Client: The target is an HTH LytTR-type domain-containing protein from Flavobacteriaceae: MRSKYGLIEVPISTKEQPKKMKSITIVGNNKSESLTIFESDFIFARAQQNYVDVYFNTETGMQQETFRSTLSNIMKQLPKAWQVHRSYLVNLDYLQTVEGNARKRFIRISLTDETIPISQVYYKALTKRLSNSSQELQN

The starting binder is a nanobody: QVQLQESGGGLVQPGGSLRLSCAASGDISNLFFMGWYRQSPGKQRELVATILIRRSTYHVYSVKGRFTISRENAKNAWYLQMNSLKPEDTGVYYCHAKKRFSLPSWGQGTQVTVSS

Structure prediction before any mutation:
């Protein structure tokens, strides 16, 4: 009877499915000011006065850039943007929870503890969108 | 062009408070963003709080509800008040400043450790 110590050749199987990544370029009123990101890296945007702050994911964490623009103009350039408030766009792929009551509703998203308000005008459309996403997953 | 130096880090017990300071020097004109990021071991650097400057006003956004950012114009400084600290808040805290569509400036970081 022979005891054996040997090298067991273990197959290295690193299967990584390539993800289709679309990049977009966002510009404000000043076309020389532009930001190029992947669509999936958009997180949320907030309008304040004549500026729109766009938050996006990077290899070094969440970053922001501010455009001199309107929320409507920025929304048209962001395929993943969903408006939830007169001053806020959100990428619903980052949605964690919808919380609150009829007087005050808000979203929590991943990558930040900041809450995003939902105005009543947008609430019905948001809940319909979330219901359709659940049905699409079932189909 | 903008030099940033953090201070005020250290060891603190859970439930305690710390106040971080960021001093700015160099070409500080036209800064548009001022803020704080943190990095916990093994994680990406994340935004904690920011000040957005608009003409004669500024707007404060804190990503963590227990943390408050403030600015003192006369000293070219801004601060992060951290309350009700938890072990999860342990990490290196970086101050951050930038002009629009420019490379950001970062401090060297200050360690915050929340432990019994």
């Amino acid at each position: 009877m022979r005891s054996k110590y040997g090298l067991i050749e273990v197959p290295i199987s690193t299967k990584e499915q390539p993800k289709k990544m679309k990049s977009i370029t966002i510009v404000g009123n000043n076309k020389s000011e532009s930001l190029t990101i992947f669509e999936s890296d958009f997180i949320f945007a907030r309008a304040q006065q004549n500026y729109v702050d766009v938050y996006f994911n990077t290899e070094t964490g969440m970053q922001q850039e501010t455009f001199r623009s309107t929320l409507s103009n920025i929304m048209k350039q962001l395929p993943k943007a969903w408006q939830v408030h007169r001053s806020y766009l959100v990428n619903l792929d980052y949605l964690q929870t919808v919380e609150g009551n009829a007087r005050k509703r808000f979203i929590r998203i991943s990558l930040t503890d900041e809450t995003i308000p939902i105005s009543q005008v947008y609430y019905k459309a948001l809940t319909k969108r979330l219901s359709n996403s659940s049905q699409e997953l079932q189909n | 062009q903008v030099q940033l130096q953090e201070s005020g880090g250290g060891l603190v017990q859970p439930g305690g408070s710390l106040r971080l300071s960021c001093a700015a020097s160099g070409d500080i004109s036209n800064l548009f963003f001022m803020g704080w990021y943190r990095q916990s071991p093994g994680k990406q650097r994340e935004l904690v709080a920011t000040i957005l400057i608009r003409r004669s006003t500024y707007h404060v956004y804190s990503v963590k509800g227990r943390f408050t950012i403030s600015r003192e114009n006369a000293k070219n400084a801004w601060y992060l008040q951290m309350n009700s600290l938890k072990p999860e808040d342990t990490g290196v805290y970086y101050c951050h400043a930038k002009k629009r569509f420019s490379l950001p400036s970062w401090g060297q970081g200050t360690q915050v450790t929340v432990s019994s």

Where is the site?

Consultant: It covers target strands bearing Ser34, Arg46, Gln48, Tyr51, Asp53, Tyr55 and Met62 through Arg68, plus loop residues including Glu33, Thr60 and Leu111 through Glu114. Numbering is sequential along each chain, with no antibody scheme. All structures and binding outcomes here are computed estimates, not measurements. Each variant is built on and compared with the incumbent, the best design so far.

Client: The starting binder has no reliable placement, so its CDR1 residue Phe33 has no known partners. Is F33S favourable?

Consultant: No, it is predicted to be unfavourable, and the start remains the incumbent. The variant cannot be placed reliably either, so contacts offer no explanation.

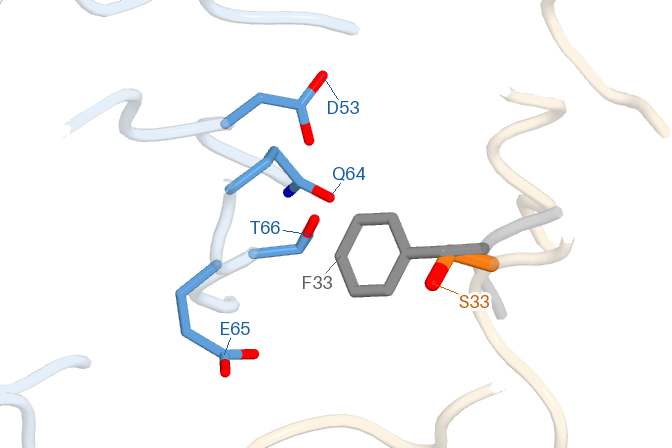
F33S near target Asp53, Gln64, Glu65 and Thr66, with the old side chain gray, the new one orange and target residues blue. In every panel, a dashed line is a polar contact in that particular model; the text goes by what most predictions agree on, which may be fewer bonds.

Client: Binder Phe32 in CDR1 and Ser56 in CDR2 also lack known partners. How does F32N/S56F affect affinity?

Consultant: Predicted affinity increases, making this the incumbent. A credible pose appears, with Asn32 hydrogen-bonding to target Thr66 and Phe56 making no consistent contact. A small amide may suit that hydroxyl, but neither substitution can be credited alone.

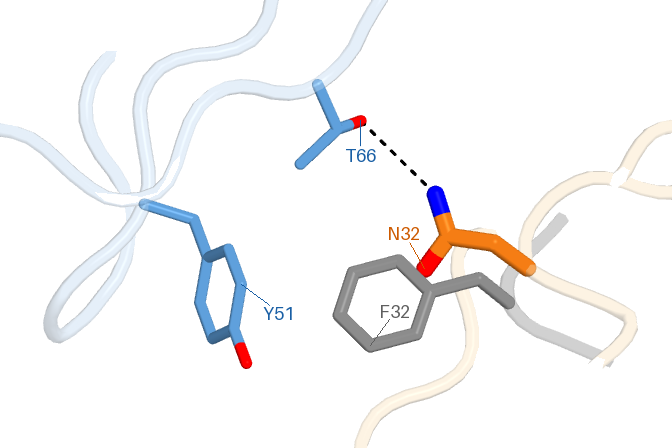
F32N with target Tyr51 and Thr66.

Client: Binder Phe33 now rests against target Gln64. Phe101, in CDR3, lies against target Glu33, Ser34, Glu65, Thr66 and Phe67, and its backbone hydrogen-bonds to Glu65. What would you anticipate from F33I/F101G?

Consultant: A steep decline in predicted binding, with no dependable pose. Glycine leaves nothing to fill the ring's place, a plausible cause, though F33I could contribute.

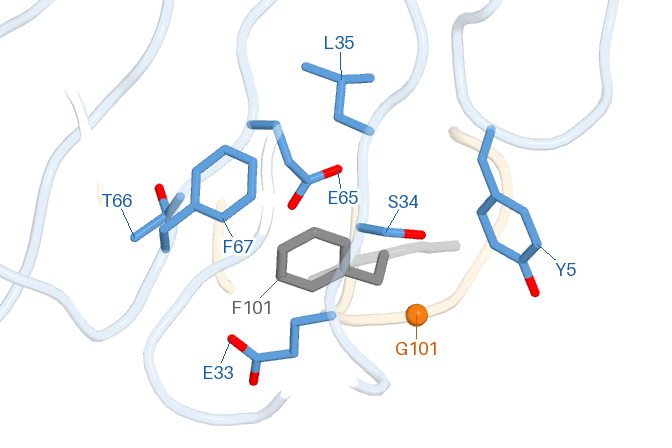
F101G, overlaid on the earlier pose, with target Glu33, Ser34, Glu65, Thr66 and Phe67.

Client: Binder Arg100, in CDR3, forms a salt bridge with target Glu33, packs against Tyr51 and Thr66, and hydrogen-bonds to the Thr66 backbone. What does R100D do?

Consultant: It greatly weakens modelled binding, and the pose becomes uncertain. Aspartate is short and would bring negative charge toward Glu33, so arginine's reach and charge probably both matter.

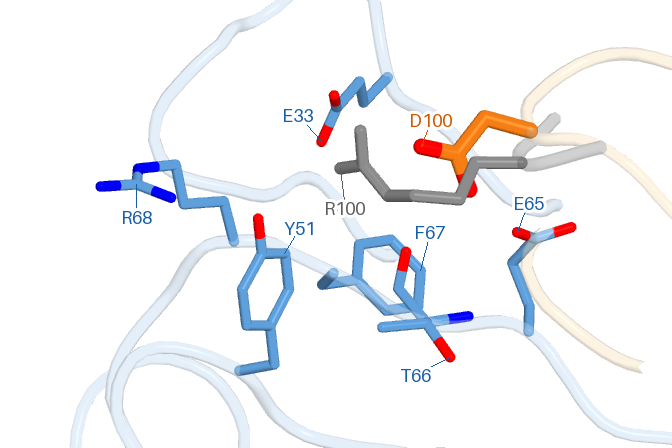
R100D, overlaid on the earlier pose, with target Glu33, Tyr51 and Thr66.

Client: Is R100N/F101L harmful or helpful? It replaces both that salt-bridging arginine and the ring beside target Phe67.

Consultant: Very harmful, the prediction suggests, with no trustworthy placement. Neutral asparagine cannot form the salt bridge, and leucine lacks a flat aromatic face. Either loss might be responsible.

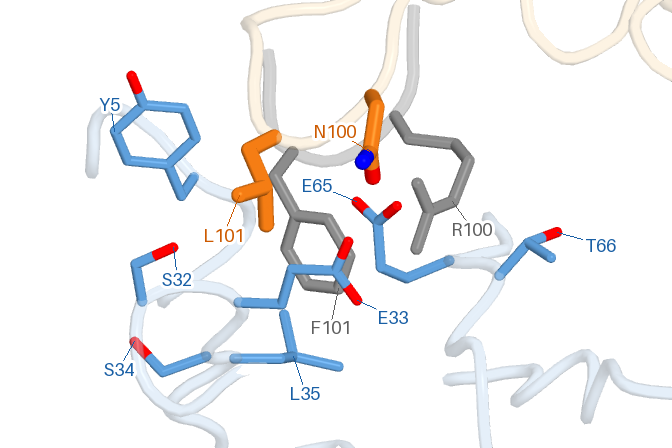
R100N/F101L, overlaid on the earlier pose, with target Glu33, Ser34, Glu65 and Thr66.

Client: Is F101H neutral, putting another ring against target Glu33, Ser34 and Glu65 through Phe67?

Consultant: No, it is predicted to be highly detrimental, and the binder has no clear pose. This isolates position 101. Histidine is smaller and more polar, so the patch seems to need phenylalanine's broad, nonpolar surface.

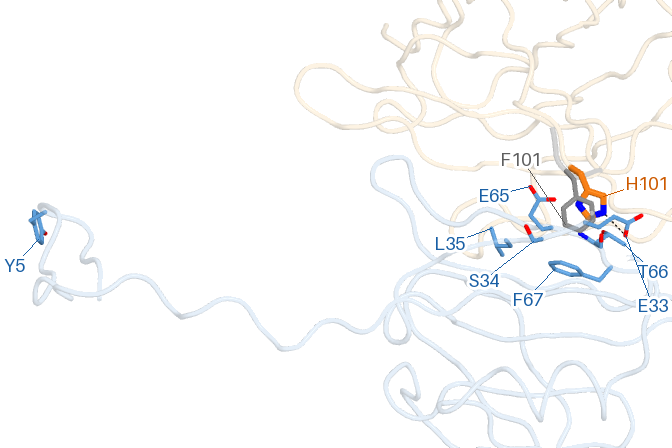
F101H with target Glu33, Ser34, Glu65, Thr66 and Phe67.

Client: Binder Lys98, in CDR3, makes a salt bridge with target Glu65, which Phe101 also touches. Is K98S/F101M favourable?

Consultant: No, it is strongly unfavourable in the model, and no reliable pose remains. Serine gives up the charge pairing, while flexible methionine may imitate a rigid ring poorly. Their effects cannot be separated.

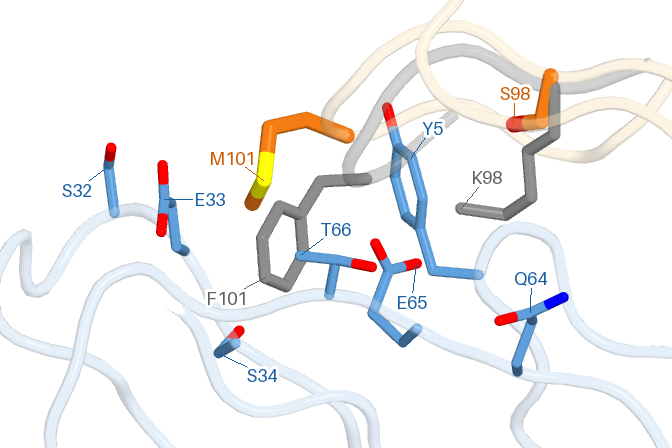
K98S/F101M, overlaid on the earlier pose, with target Glu33, Ser34, Gln64 and Glu65.

Client: Binder Asn32 hydrogen-bonds to target Thr66, and Phe101 sits against Glu33 and Glu65. How does N32T/F101R affect affinity?

Consultant: Expected affinity decreases sharply, and placement is uncertain. Despite the nearby glutamates, positive charge apparently cannot stand in for the ring's packing, although threonine may also miss the Thr66 bond.

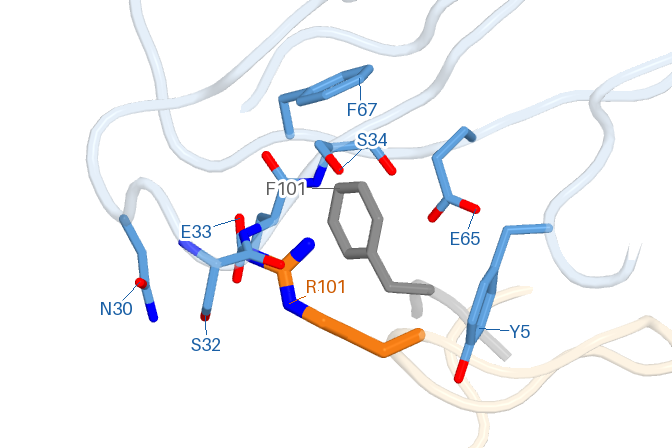
F101R, overlaid on the earlier pose, with target Glu33, Ser34, Glu65 and Phe67.

Client: What would you anticipate from F33S on this incumbent, where binder Phe33 leans on target Gln64?

Consultant: A predicted improvement, and it becomes the incumbent. Ser33 only grazes Gln64, and binder Lys64 loses its salt bridge with target Asp113, so contacts do not explain the gain. The same substitution set the starting design back, so its value evidently depends on the surrounding sequence.

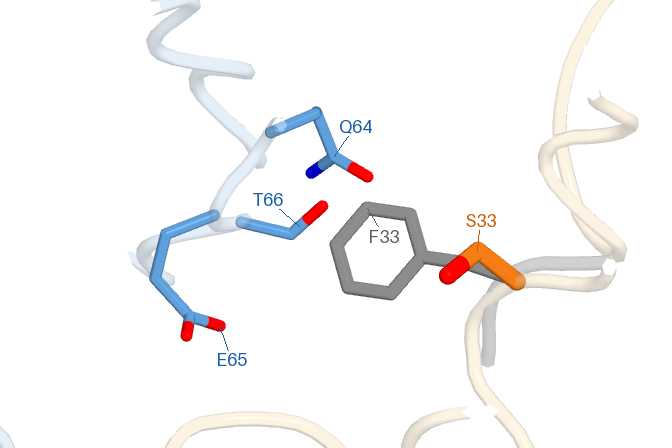
F33S with target Gln64, Glu65 and Thr66.

Client: Binder Leu52, in CDR2, packs against target Asp53 and Gln64, while Arg100 still engages Glu33 and Thr66. What does L52V/R100L do?

Consultant: It weakens predicted binding severely, leaving no convincing pose. Leucine offers neither arginine's charge nor its hydrogen-bond donors, consistent with the other replacements at 100. The shorter valine may add to the loss.

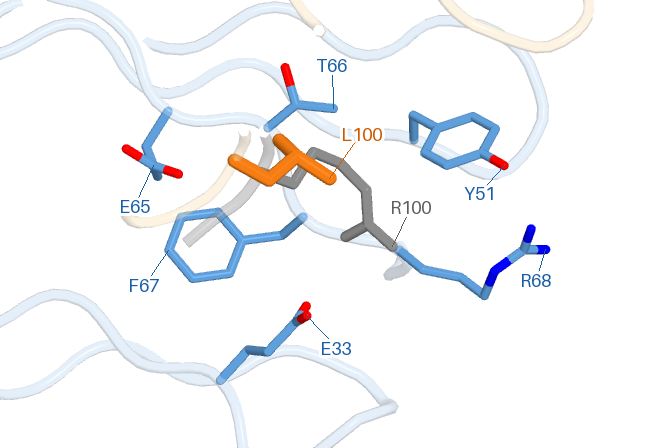
R100L with target Glu33, Tyr51 and Thr66.

Client: Binder Tyr58, in CDR2, contacts target Phe44, Tyr55 and Glu114, and Phe101 keeps its patch by Phe67. Is Y58E/F101G harmful or helpful?

Consultant: Markedly harmful, by the prediction, with the pose again unresolved. Removing the Phe101 ring could be enough, and a glutamate near target Glu114 might add repulsion.

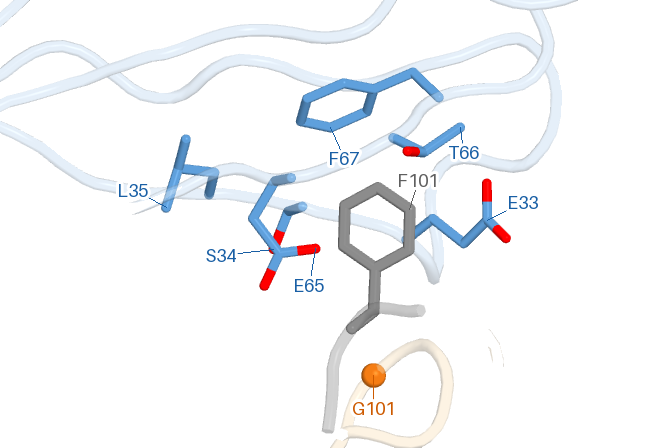
F101G with target Glu33, Ser34, Glu65, Thr66 and Phe67.

Client: Binder Arg55, in CDR2, packs against target Gln48 and Tyr51 and forms a salt bridge with Asp53. Lys98 pairs with target Glu65. Is R55G/K98R neutral?

Consultant: No, it is predicted to be beneficial and becomes the incumbent. Arg98 keeps the Glu65 bridge and adds a hydrogen bond to the target's Gln64 backbone. Gly55 has no stable contact, but binder Arg54 takes over the Asp53 bridge and hydrogen-bonds to Gln48. The binder's His59 backbone gains a bond to target Thr112, while its Tyr37 loses one to the Met62 backbone. Both acids keep a partner, which may help, but the credit belongs to the pair.

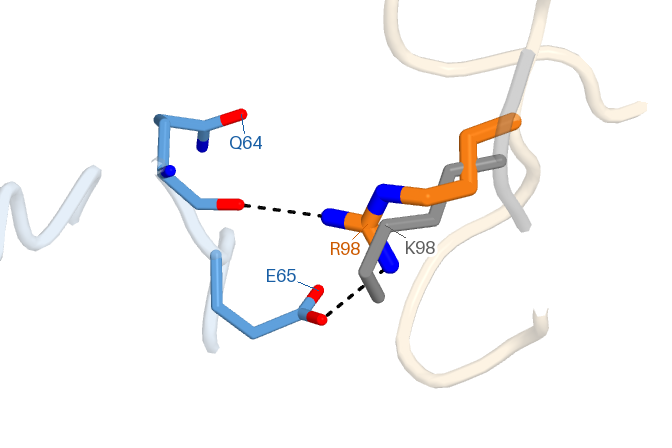
K98R with target Gln64 and Glu65.

Client: Binder Leu52 rests on target Asp53 and Gln64, and Arg54 now holds Asp53 and Gln48. Is L52A/R54Y favourable?

Consultant: No, the prediction is very unfavourable. Ala52 makes no lasting contact, Tyr54 merely packs against Gln48, and the His59 bond to target Thr112 disappears. Lost packing and the lost Asp53 salt bridge are both plausible causes.

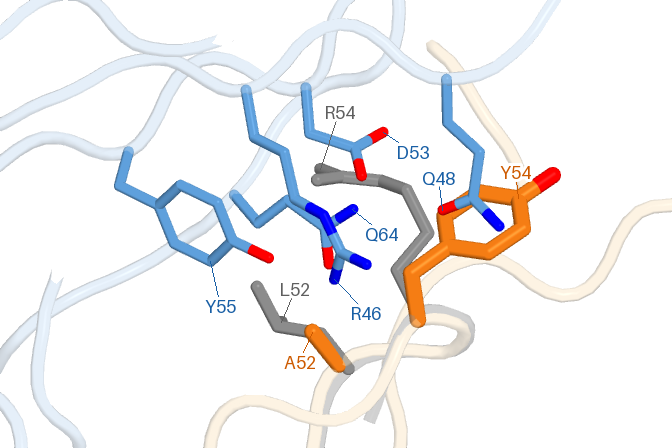
L52A/R54Y, with the old binder overlaid on the new pose, near target Gln48, Asp53 and Gln64.

Client: How does L52S/F101L affect affinity, changing the leucine against target Asp53 and Gln64 and the ring against Phe67?

Consultant: Computed affinity falls a long way, with no secure placement. Both substitutions reduce nonpolar surface, but Leu52's share is unclear, since replacing Phe101 alone can do as much.

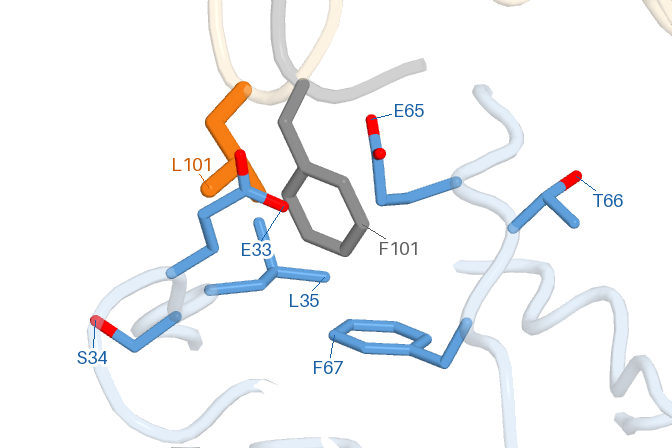
F101L with target Glu33, Ser34, Glu65, Thr66 and Phe67.

Client: Binder Tyr58 currently lies against target Tyr55, Met62 and Glu114. What would you anticipate from Y58H?

Consultant: An improvement in predicted binding, giving a new incumbent. His58 packs against target Met62, Thr112 and Glu114 and hydrogen-bonds to Thr112. Binder Ser33 gains a bond to target Gln64, while the His59 backbone loses its bond to Thr112. A compact polar ring probably suits this loop because it can both pack and hydrogen-bond.

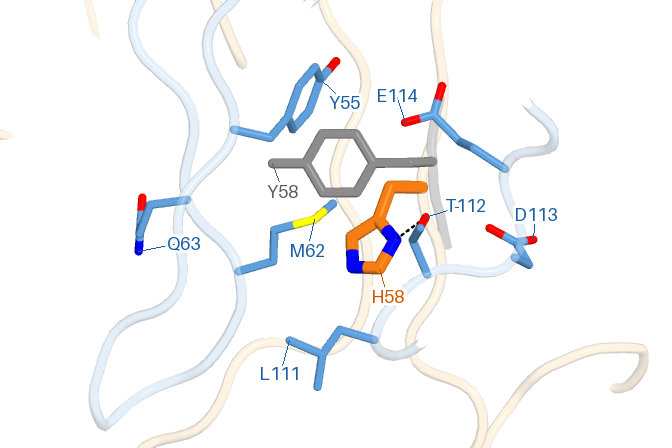
Y58H with target Tyr55, Met62, Thr112 and Glu114.

Client: Binder Thr57, in CDR2, only brushes target Glu114. What does T57G do?

Consultant: It weakens predicted binding substantially. Gly57 has no persistent contact, and the pose shifts. Binder Ser33 loses its bond to target Gln64, and framework Leu47 loses its backbone bond to target Thr60 and its packing against Met62. Threonine may brace the binder's own structure, which flexible glycine would loosen.

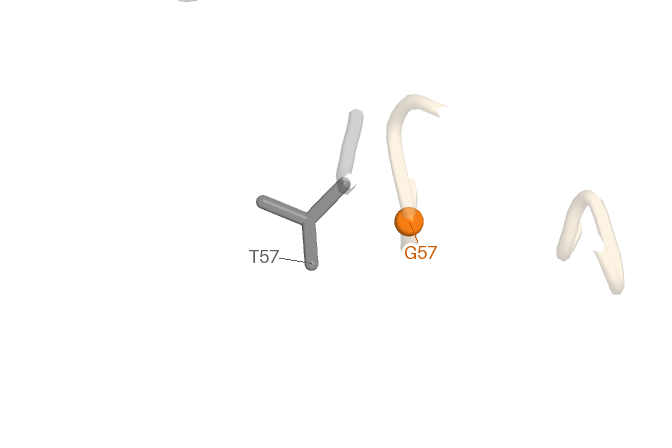
T57G, with no target residue close enough to be drawn.

Client: Which design is best overall?

Consultant: The one carrying F32N/F33S/R55G/S56F/Y58H/K98R, which has a confidently modelled interface and far better predicted binding than the start: QVQLQESGGGLVQPGGSLRLSCAASGDISNLNSMGWYRQSPGKQRELVATILIRGFTHHVYSVKGRFTISRENAKNAWYLQMNSLKPEDTGVYYCHARKRFSLPSWGQGTQVTVSS

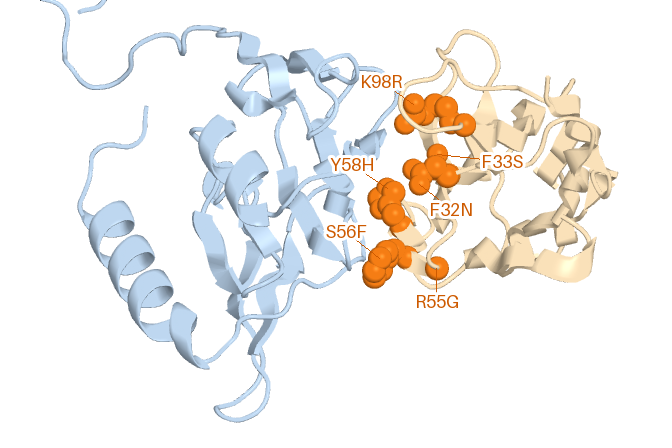
The whole final complex, with the target pale blue, the binder pale orange and side chains that differ from the start as orange spheres.

Client: What does this target want from a binder?

Consultant: The predictions favour a CDR3 with phenylalanine at 101, covering the patch from target Glu33 and Ser34 to Phe67, and arginine at 100, reaching Glu33 and Thr66. Less directly, they support positive side chains at 98 for target Glu65 and at 54 for Asp53, with Leu52 packing against Asp53 and Gln64.

Around these, they favour small polar side chains: binder Asn32 for target Thr66, Ser33 for Gln64 in this background, and His58 for Thr112. In the final model, binder Phe56 also rests on target Arg46 and Gln48, His59 bonds to Asp113, and framework Tyr37 and Leu47 hold Gln63, Thr60 and Met62. Binder Lys64 touches target Asp113 but sits near the like-charged Arg108.

The predictions argue against replacing Phe101, removing positive charge opposite the target's acids, or putting glycine at 57, where even a residue with little target contact appears to support the pose.